The target is a metal-dependent transcriptional regulator from Alicyclobacillus, or possibly one domain of it. The site of interest spans helices, strands and loops, and it mixes tyrosines with positively charged arginines.

Target sequence: MPFSPTQEDYLEAIWDLTMRHGYVRVKDVATTLEINSSAVSKMIEKLHKDGIVERRRYMGFRMTPDGYQRGQKLHERRTVIKAFLERMELDSSDTVHQTVEGVEHYVSDEVLNNMRHFLDFIQLHPQWWEQYRNWRKFDNVQNEDVQNDESFNP

Starting minibinder, 83 residues long: NMYDFIMNSDDPKAKEARKLLSEIYAIAKKTKIGKEIFLEEMAALKAGDNAEHAIGRLARKLYIAGISEPDELFERLMEALFV

The predicted pose of the binder on its target:
């Protein structure tokens, strides 16, 4: 079942807290998302009913295996999008962050797989990547046309 | 610090925690993955990581790996140390 963008934001916060702490408390989610605890409690109850999290007596709540798998997929999506944007060498981390937040909910598995394939390619072909980066730098700095390549006048 | 308390103190809470951790380890070591998870998080605890978080991650990693048998032991461990 697909999550709304709001639910995805909760799941990503819960996943991050799960990785760091192993369990999740309402107050930690509220702090992470900068919203009040009563709103968080309502969403947690919904996620519980949907089998995404379960309550523990002394350990707050935890992701179920289904919840963990879904959260992991969202985290991997965010990681790929972020890595792709970072290769653009943008001037500020705020631009990367804002762009990730704005597009991540709408990146299909197909688009994501192609982004991942591109990142793999440039990782395996650093000389190609350097050629592209150099071309991009020349194009931005001075608008010099590629000089006419007279391939031949022997 | 909390690792030293658990392992070396005569405090009844430390003794209970050691017993519970030993029982959890006995379950976890039945598989290579469970043993590796347990030792990884105990090493983090020994290195001074936050104890509540290290124990929480240990429980989560075992649970996600399909090892839920120690769930009640983890609840008792958290109660003994932090409640």
């Amino acid at each position: 079942m697909p999550f709304s963008p709001t639910q995805e934001d909760y799941l990503e916060a819960i996943w991050d807290l799960t990785m760091r702490h192993g369990y999740v408390r309402v107050k930690d989610v509220a702090t992470t998302l900068e919203i009040n605890s009563s709103a968080v409690s309502k969403m947690i109850e919904k996620l519980h009913k949907d089998g995404i999290v379960e309550r523990r007596r002394y350990m707050g709540f935890r992701m179920t295996p289904d919840g963990y798998q879904r959260g992991q997929k969202l985290h991997e999506r965010r990681t790929v999008i972020k890595a792709f944007l970072e290769r653009m060498e943008l001037d500020s981390s705020d631009t990367v962050h804002q762009t990730v937040e704005g597009v991540e909910h709408y990146v299909s598995d197909e688009v994501l797989n192609n982004m991942r394939h591109f990142l793999d390619f440039i990782q395996l072909h650093p000389q190609w990547w350097e050629q592209y980066r150099n071309w991009r730098k020349f194009d931005n700095v001075q608008n010099e046309d590629v000089q006419n390549d007279e391939s031949f006048n022997p | 610090n909390m690792y030293d308390f658990i392992m070396n103190s005569d405090d009844p809470k430390a003794k209970e925690a050691r017993k519970l951790l030993s029982e959890i380890y006995a379950i976890a070591k039945k598989t290579k993955i469970g043993k590796e998870i347990f030792l990884e998080e105990m090493a983090a605890l020994k290195a001074g990581d936050n104890a509540e978080h290290a124990i929480g991650r240990l429980a989560r990693k075992l649970y996600i790996a399909g090892i839920s048998e120690p769930d009640e032991l983890f609840e008792r461990l958290m109660e003994a140390l932090f409640v």

The binder's fourth helix lies against the target's T18 to R25 stretch and reaches across to E54, R62, P65 and Y68. Its fifth helix faces the target loop running from R56 to M59. All structures and binding effects described here are computed, not measured. Each candidate is made from the current lead, initially the starting design, and is judged against it.

The first candidate carries I64→P, replacing a fourth-helix isoleucine that rests on target Y68. Its predicted association with the target is strongly disfavored relative to the current lead. No reliable bound arrangement emerges. Proline lacks the backbone hydrogen that a helix uses for bonding, so it probably distorts this part of the binding surface.

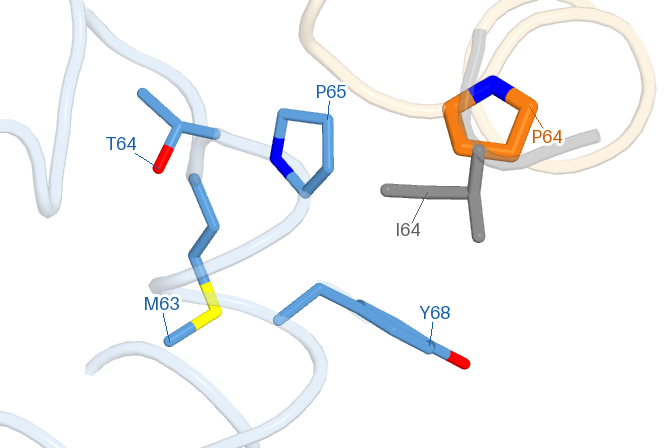
Binder mutation I64→P near target M63, T64, P65 and Y68, with the old side chain gray, the new one orange and target residues blue. These views use one predicted model apiece and draw its polar contacts as dashes; the text follows the consensus of the predictions, so the two can differ.

In E52→Q/A59→G, binder E52 starts out lying against target Y23, hydrogen-bonding to it and forming a salt bridge with target R25, while binder A59 only grazes target M59. Introduced together, the mutations are a predicted setback for binding. The binder's placement becomes uncertain. Losing the charge pair could matter, as could glycine's tendency to loosen helices, but the two effects cannot be separated here.

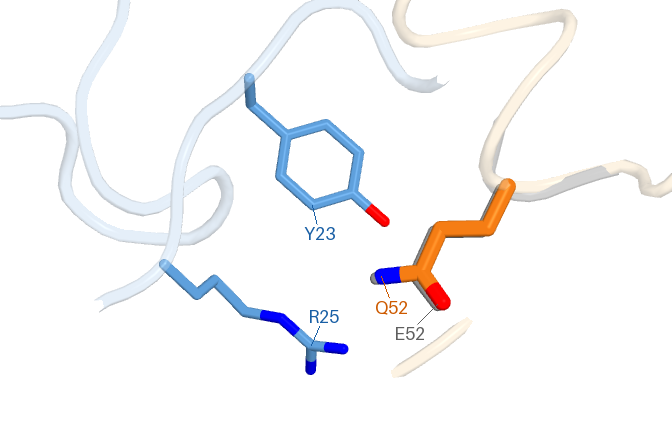
Binder mutation E52→Q with target Y23 and R25.

E79→K reverses the charge of a fifth-helix residue that touches and hydrogen-bonds to target Y58. On the prediction, I'd call it a winner for binding, and it becomes the current lead. The lysine stays against Y58 without the hydrogen bond, and binder D71 loses its packing against target R56. These contacts do not explain the gain, though they suggest that the glutamate's hydrogen bond is dispensable.

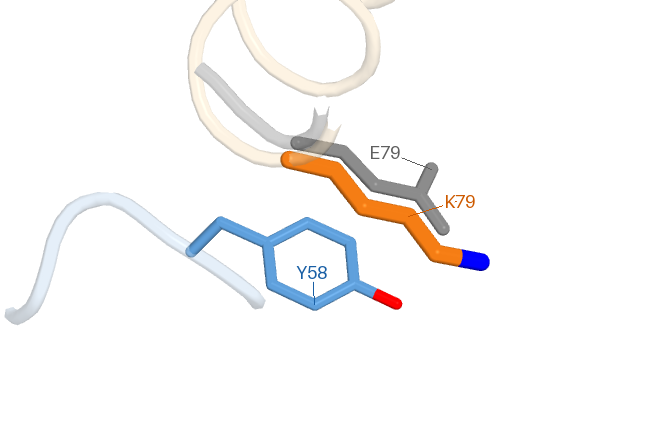
Binder mutation E79→K beside target Y58.

The next change is E75→Y. Binder E75 nestles against target R56 and R57, forms a salt bridge with R56, and hydrogen-bonds to the target backbone at R57 and Y58. The modelled hold on the target is far looser, and no dependable pose is found. A bulky, neutral ring probably cannot replace a carboxylate that serves both an arginine and the loop backbone.

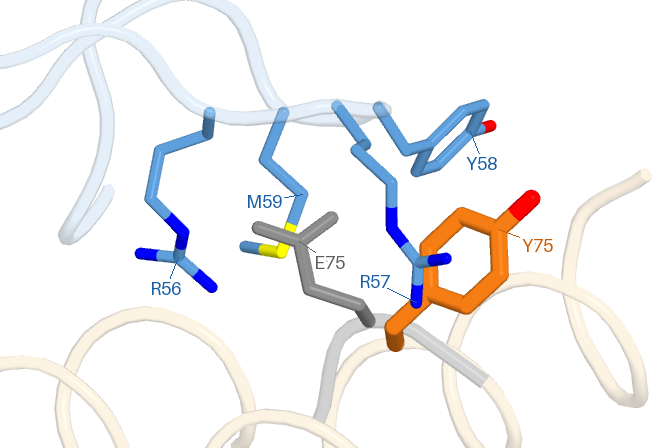
Binder mutation E75→Y with target R56, R57, Y58 and M59.

K61→R exchanges one positive side chain for another at a fourth-helix position with no lasting target contact. For this candidate, computed association is disfavored relative to the current lead. The arginine finds no steady partner either, while neighboring binder R60 loses its packing and backbone hydrogen bond with target M19. The cost may therefore be indirect, passed on through a neighbor.

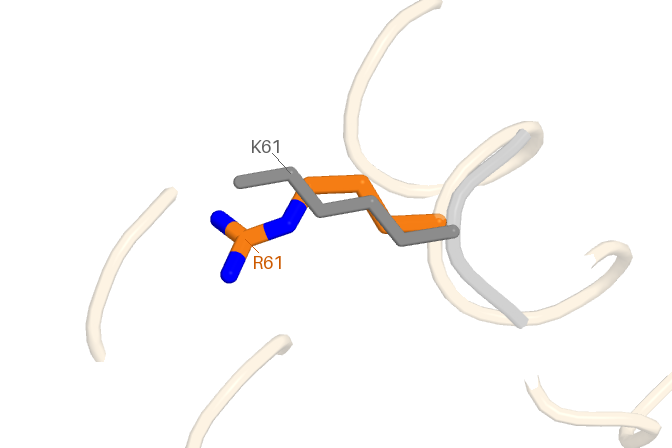
Binder mutation K61→R, with no target residue near enough to draw.

A59→L enlarges the fourth-helix alanine that brushes target M59. In this binder, it is a large predicted setback, and the complex cannot be modelled with confidence. Leucine may simply not fit. Alanine is both small and helix-friendly, a combination offered by neither leucine nor the glycine tried earlier.

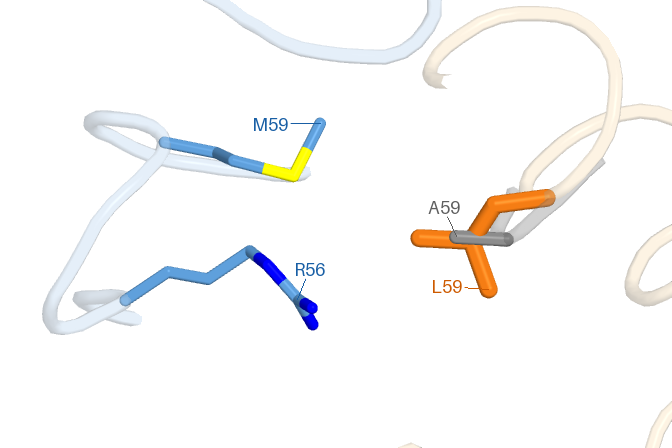
Binder mutation A59→L near target R56 and M59.

E75→W puts tryptophan in place of the glutamate that engages target R56 and the adjoining loop backbone. I'd call it a heavy loser for predicted binding. As with tyrosine, there is no trustworthy pose to inspect. Both rings remove the charge and add bulk, so either feature could be responsible.

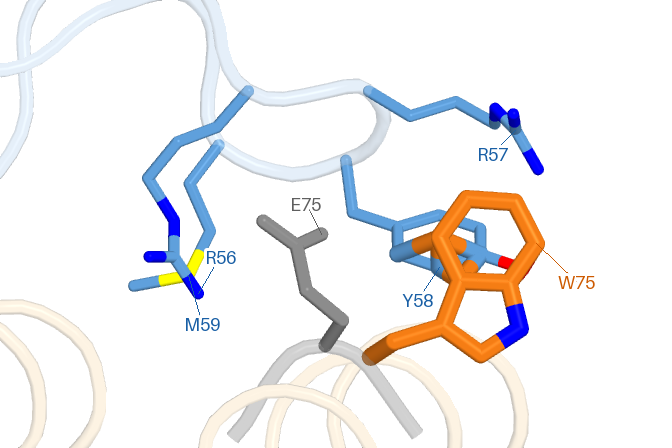
Binder mutation E75→W with target R56, R57, Y58 and M59.

The paired change L58→T/M78→F alters binder L58, which has no regular target contact, and binder M78, which lies against target Y23 and M59. The computed hold is tighter, and both mutations join K79 in the current lead.

Binder F78 keeps the methionine's partners and also reaches target Y58, while binder T58 still has no regular contact. Elsewhere, binder D71 regains its packing with target R56, E75 meets target M59, and K79 hydrogen-bonds to target Y58. An aromatic ring plausibly suits this tyrosine-lined patch, but neither mutation is tested alone, so the credit belongs to the pair.

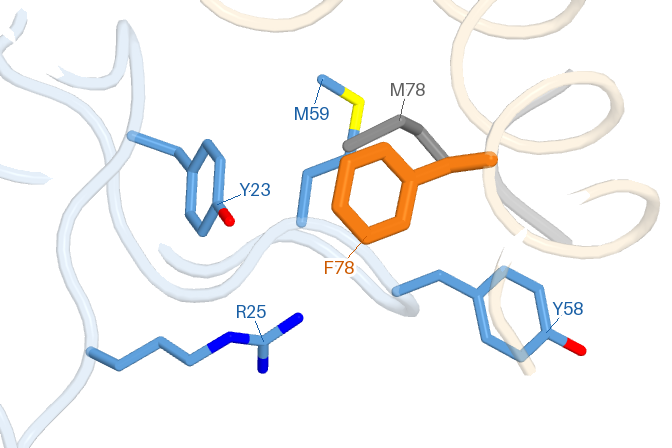
Binder mutation M78→F among target Y23, R25, Y58 and M59.

I64→P is now tried on the updated lead, where the isoleucine still touches target Y68. Predicted association is again strongly disfavored. The proline makes no lasting target contact, and binder R60 loses its hydrogen bonds to the backbone of target T18 and M19. Position 60 is one helical turn away, which fits the idea that proline disturbs the helix.

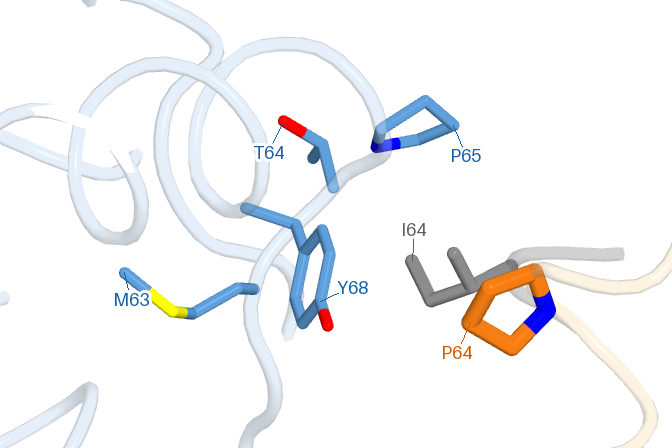
Binder mutation I64→P near target M63, T64, P65 and Y68.

E72→Q neutralizes a fifth-helix glutamate that forms a salt bridge with target R57. Introduced into the current lead, it is a setback for modelled binding. The glutamine has no steady partner on the target. Because the two side chains are nearly the same size, the lost charge is the likely cause.

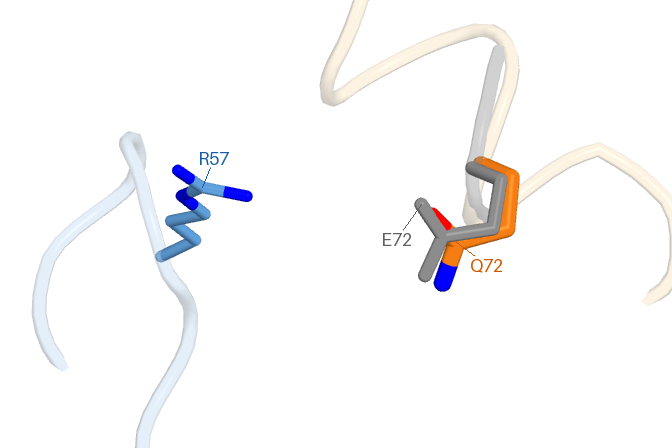
Binder mutation E72→Q with target R57.

F74→Y/F78→M adds a hydroxyl to a binder ring that only skims target M59, and restores methionine where phenylalanine meets target Y23, Y58 and M59. I'd call this pair a loser for predicted binding, by a wide margin. Both positions keep their partners, yet binder R60 loses its hydrogen bonds to the backbone of target T18 and M19. The binder's helices may shift against each other, although the contacts do not reveal which mutation is responsible.

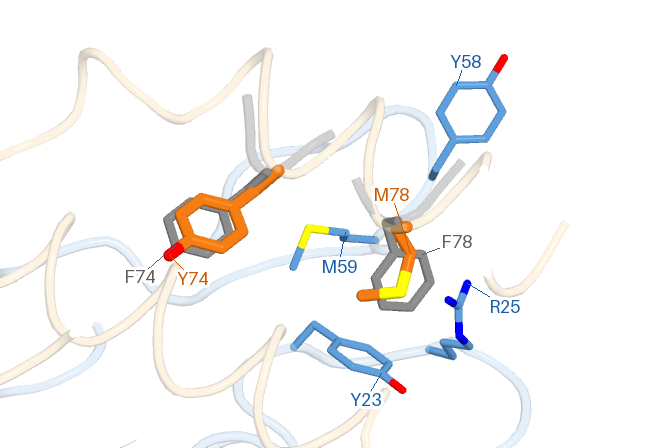
Binder mutations F74→Y/F78→M with target Y23, R25, Y58 and M59.

The change V83→I slightly enlarges the binder's terminal residue, which sits in a loop against target Y58. The predicted hold is neither appreciably tighter nor looser, so the current lead keeps valine. Isoleucine touches the same tyrosine, and its extra carbon apparently adds little.

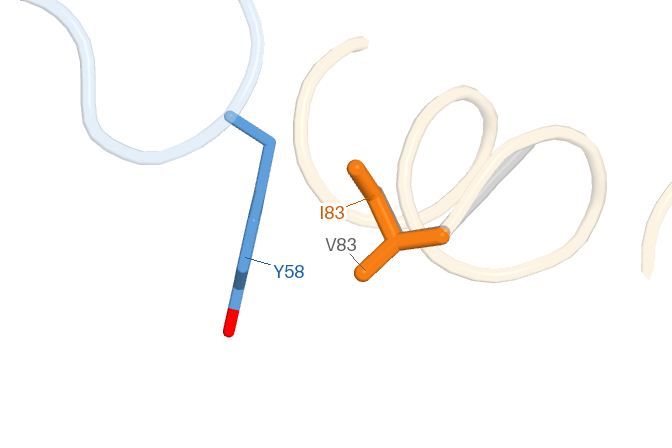
Binder mutation V83→I beside target Y58.

Y63→E replaces a fourth-helix tyrosine that hydrogen-bonds to target E54 and lies against target R62 and P65. For the binder carrying it, computed association is strongly disfavored. The glutamate gains a salt bridge with R62 but brings its negative charge close to E54. Binder R60 also loses its backbone hydrogen bonds to target T18 and M19, along with its packing against M19. Repulsion and the missing ring probably outweigh the new charge pair.

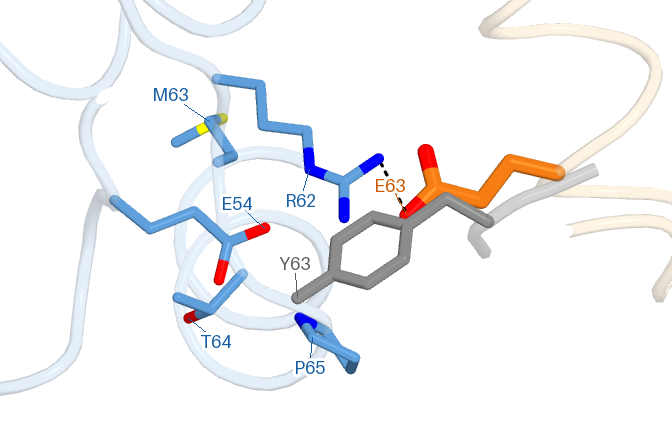
Binder mutation Y63→E with target E54, R62, M63, T64 and P65.

Y63→L/F78→Y swaps that same tyrosine for leucine and adds a hydroxyl to the binder ring touching target Y23, Y58 and M59. Together they are a major setback for predicted binding. Binder L63 retains only target R62, giving up E54 and P65. Binder Y78 keeps its neighbors and hydrogen-bonds to target R25, but binder E52 loses its hydrogen bond to target Y23. Either mutation may contribute, though the previous candidate makes the loss of Y63 a reasonable suspect.

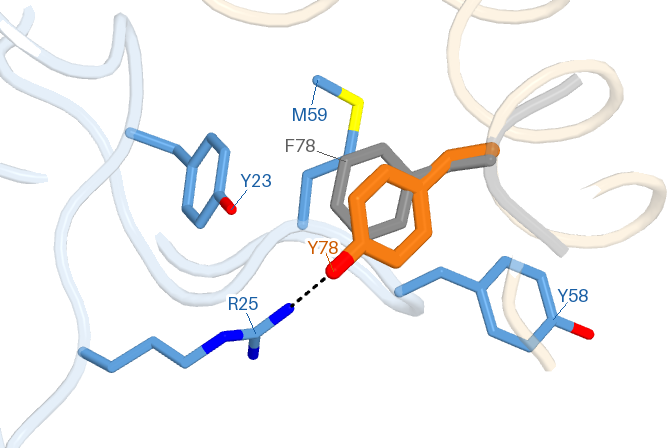
Binder mutation F78→Y among target Y23, R25, Y58 and M59.

R60→Q shortens and neutralizes a fourth-helix arginine that contacts target T18, M19 and G22 and hydrogen-bonds to the backbone of T18 and M19. I'd call it a winner for modelled binding, and it is carried into the current lead.

The glutamine still touches T18 and G22 but now hydrogen-bonds to the backbone of target M63. Binder R57 gains a backbone-to-backbone hydrogen bond with target H21, binder I64 reaches target P65, and binder E75 bonds to the backbone of target R57. A shorter, uncharged side chain may let both helices settle more snugly onto this arginine-rich surface.

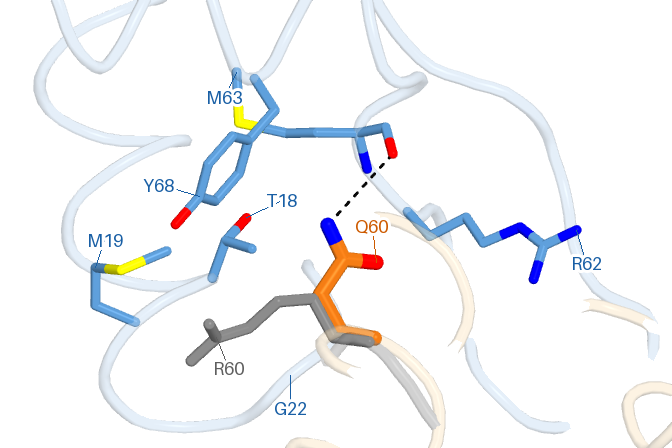
Binder mutation R60→Q with target T18, M19, G22, R62, M63 and Y68.

The change A80→V affects a fifth-helix position with no persistent target contact. The computed hold is about the same, and alanine stays. Valine likewise finds no steady partner. The backbone hydrogen bond between binder R57 and target H21 disappears, which suggests that this bond alone counts for little.

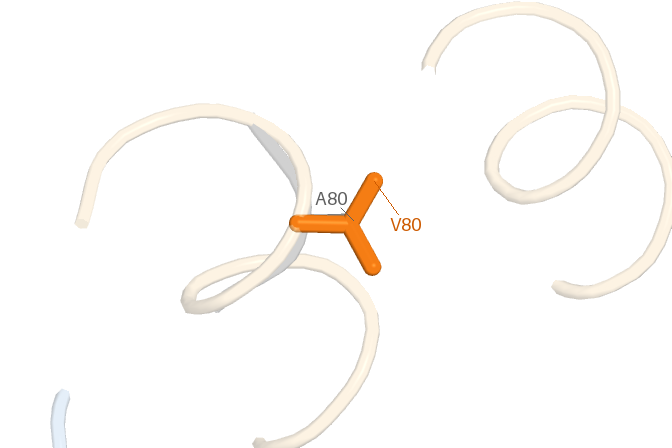
Binder mutation A80→V, with no target residue near enough to draw.

Q60→E puts a negative charge on the side chain that touches target T18 and G22 and bonds to the backbone of target M63. Predicted association is disfavored relative to the current lead. Glutamate keeps the packing but loses the hydrogen bond, plausibly because it lacks glutamine's hydrogen-donating amide. Also lost are binder Y63's hydrogen bond to target E54, binder I64's contact with target P65, and binder E75's salt bridge with target R56.

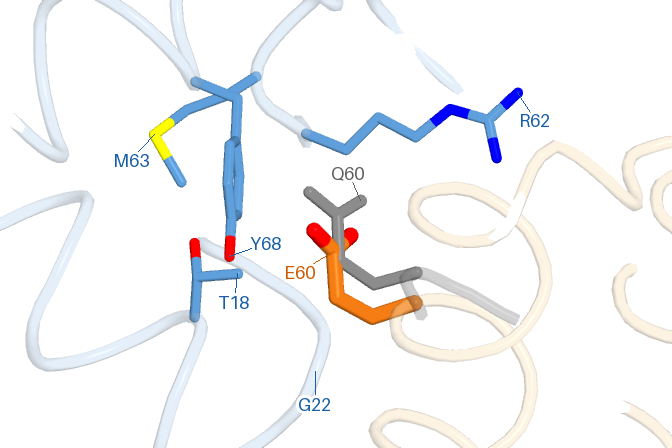
Binder mutation Q60→E with target T18, G22, R62, M63 and Y68.

The best design overall carries L58→T/R60→Q/M78→F/E79→K. Its predicted binding is far better than that of the starting design, and its interface is modelled with confidence.

Final sequence: NMYDFIMNSDDPKAKEARKLLSEIYAIAKKTKIGKEIFLEEMAALKAGDNAEHAIGRTAQKLYIAGISEPDELFERLFKALFV

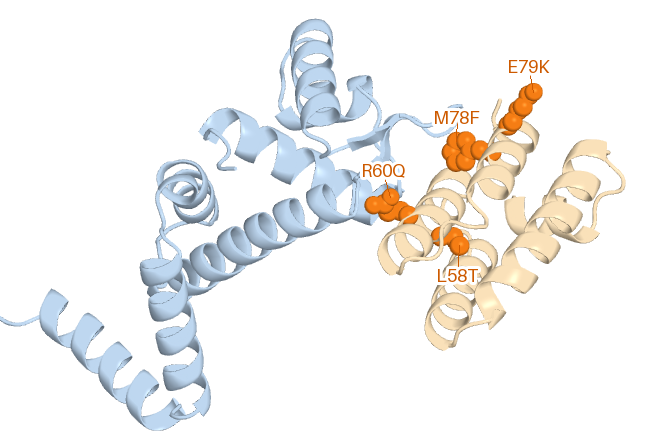
The whole final complex, with the target pale blue, the binder pale orange and the side chains that differ from the start shown as orange spheres.

For this target, the predictions favor two intact helices that divide the site between them. On the binder's fourth helix, they favor a neutral amide at position 60 to reach the backbone of target M63, and a tyrosine at 63 to bond with target E54 while resting against R62 and P65. A small alanine at binder position 59 and a hydrophobic isoleucine at 64 complete that face. Binder E52 pairs with target R25, although its role is never tested alone.

On the fifth helix, the predictions favor acidic side chains opposite the target's arginines, especially glutamate at 75 and also at 72. They favor phenylalanine at 78 among target Y23, Y58 and M59, with the caveat that it arrives together with binder T58, and lysine over glutamate at 79. Binder positions 80 and 83 tolerate the modest enlargements tried. The binder changes they disfavor include proline at 64, leucine at 59, aromatic rings at 75, glutamate at 63, either charged residue tried at 60, and arginine at 61, even though that position has no steady contact with the target.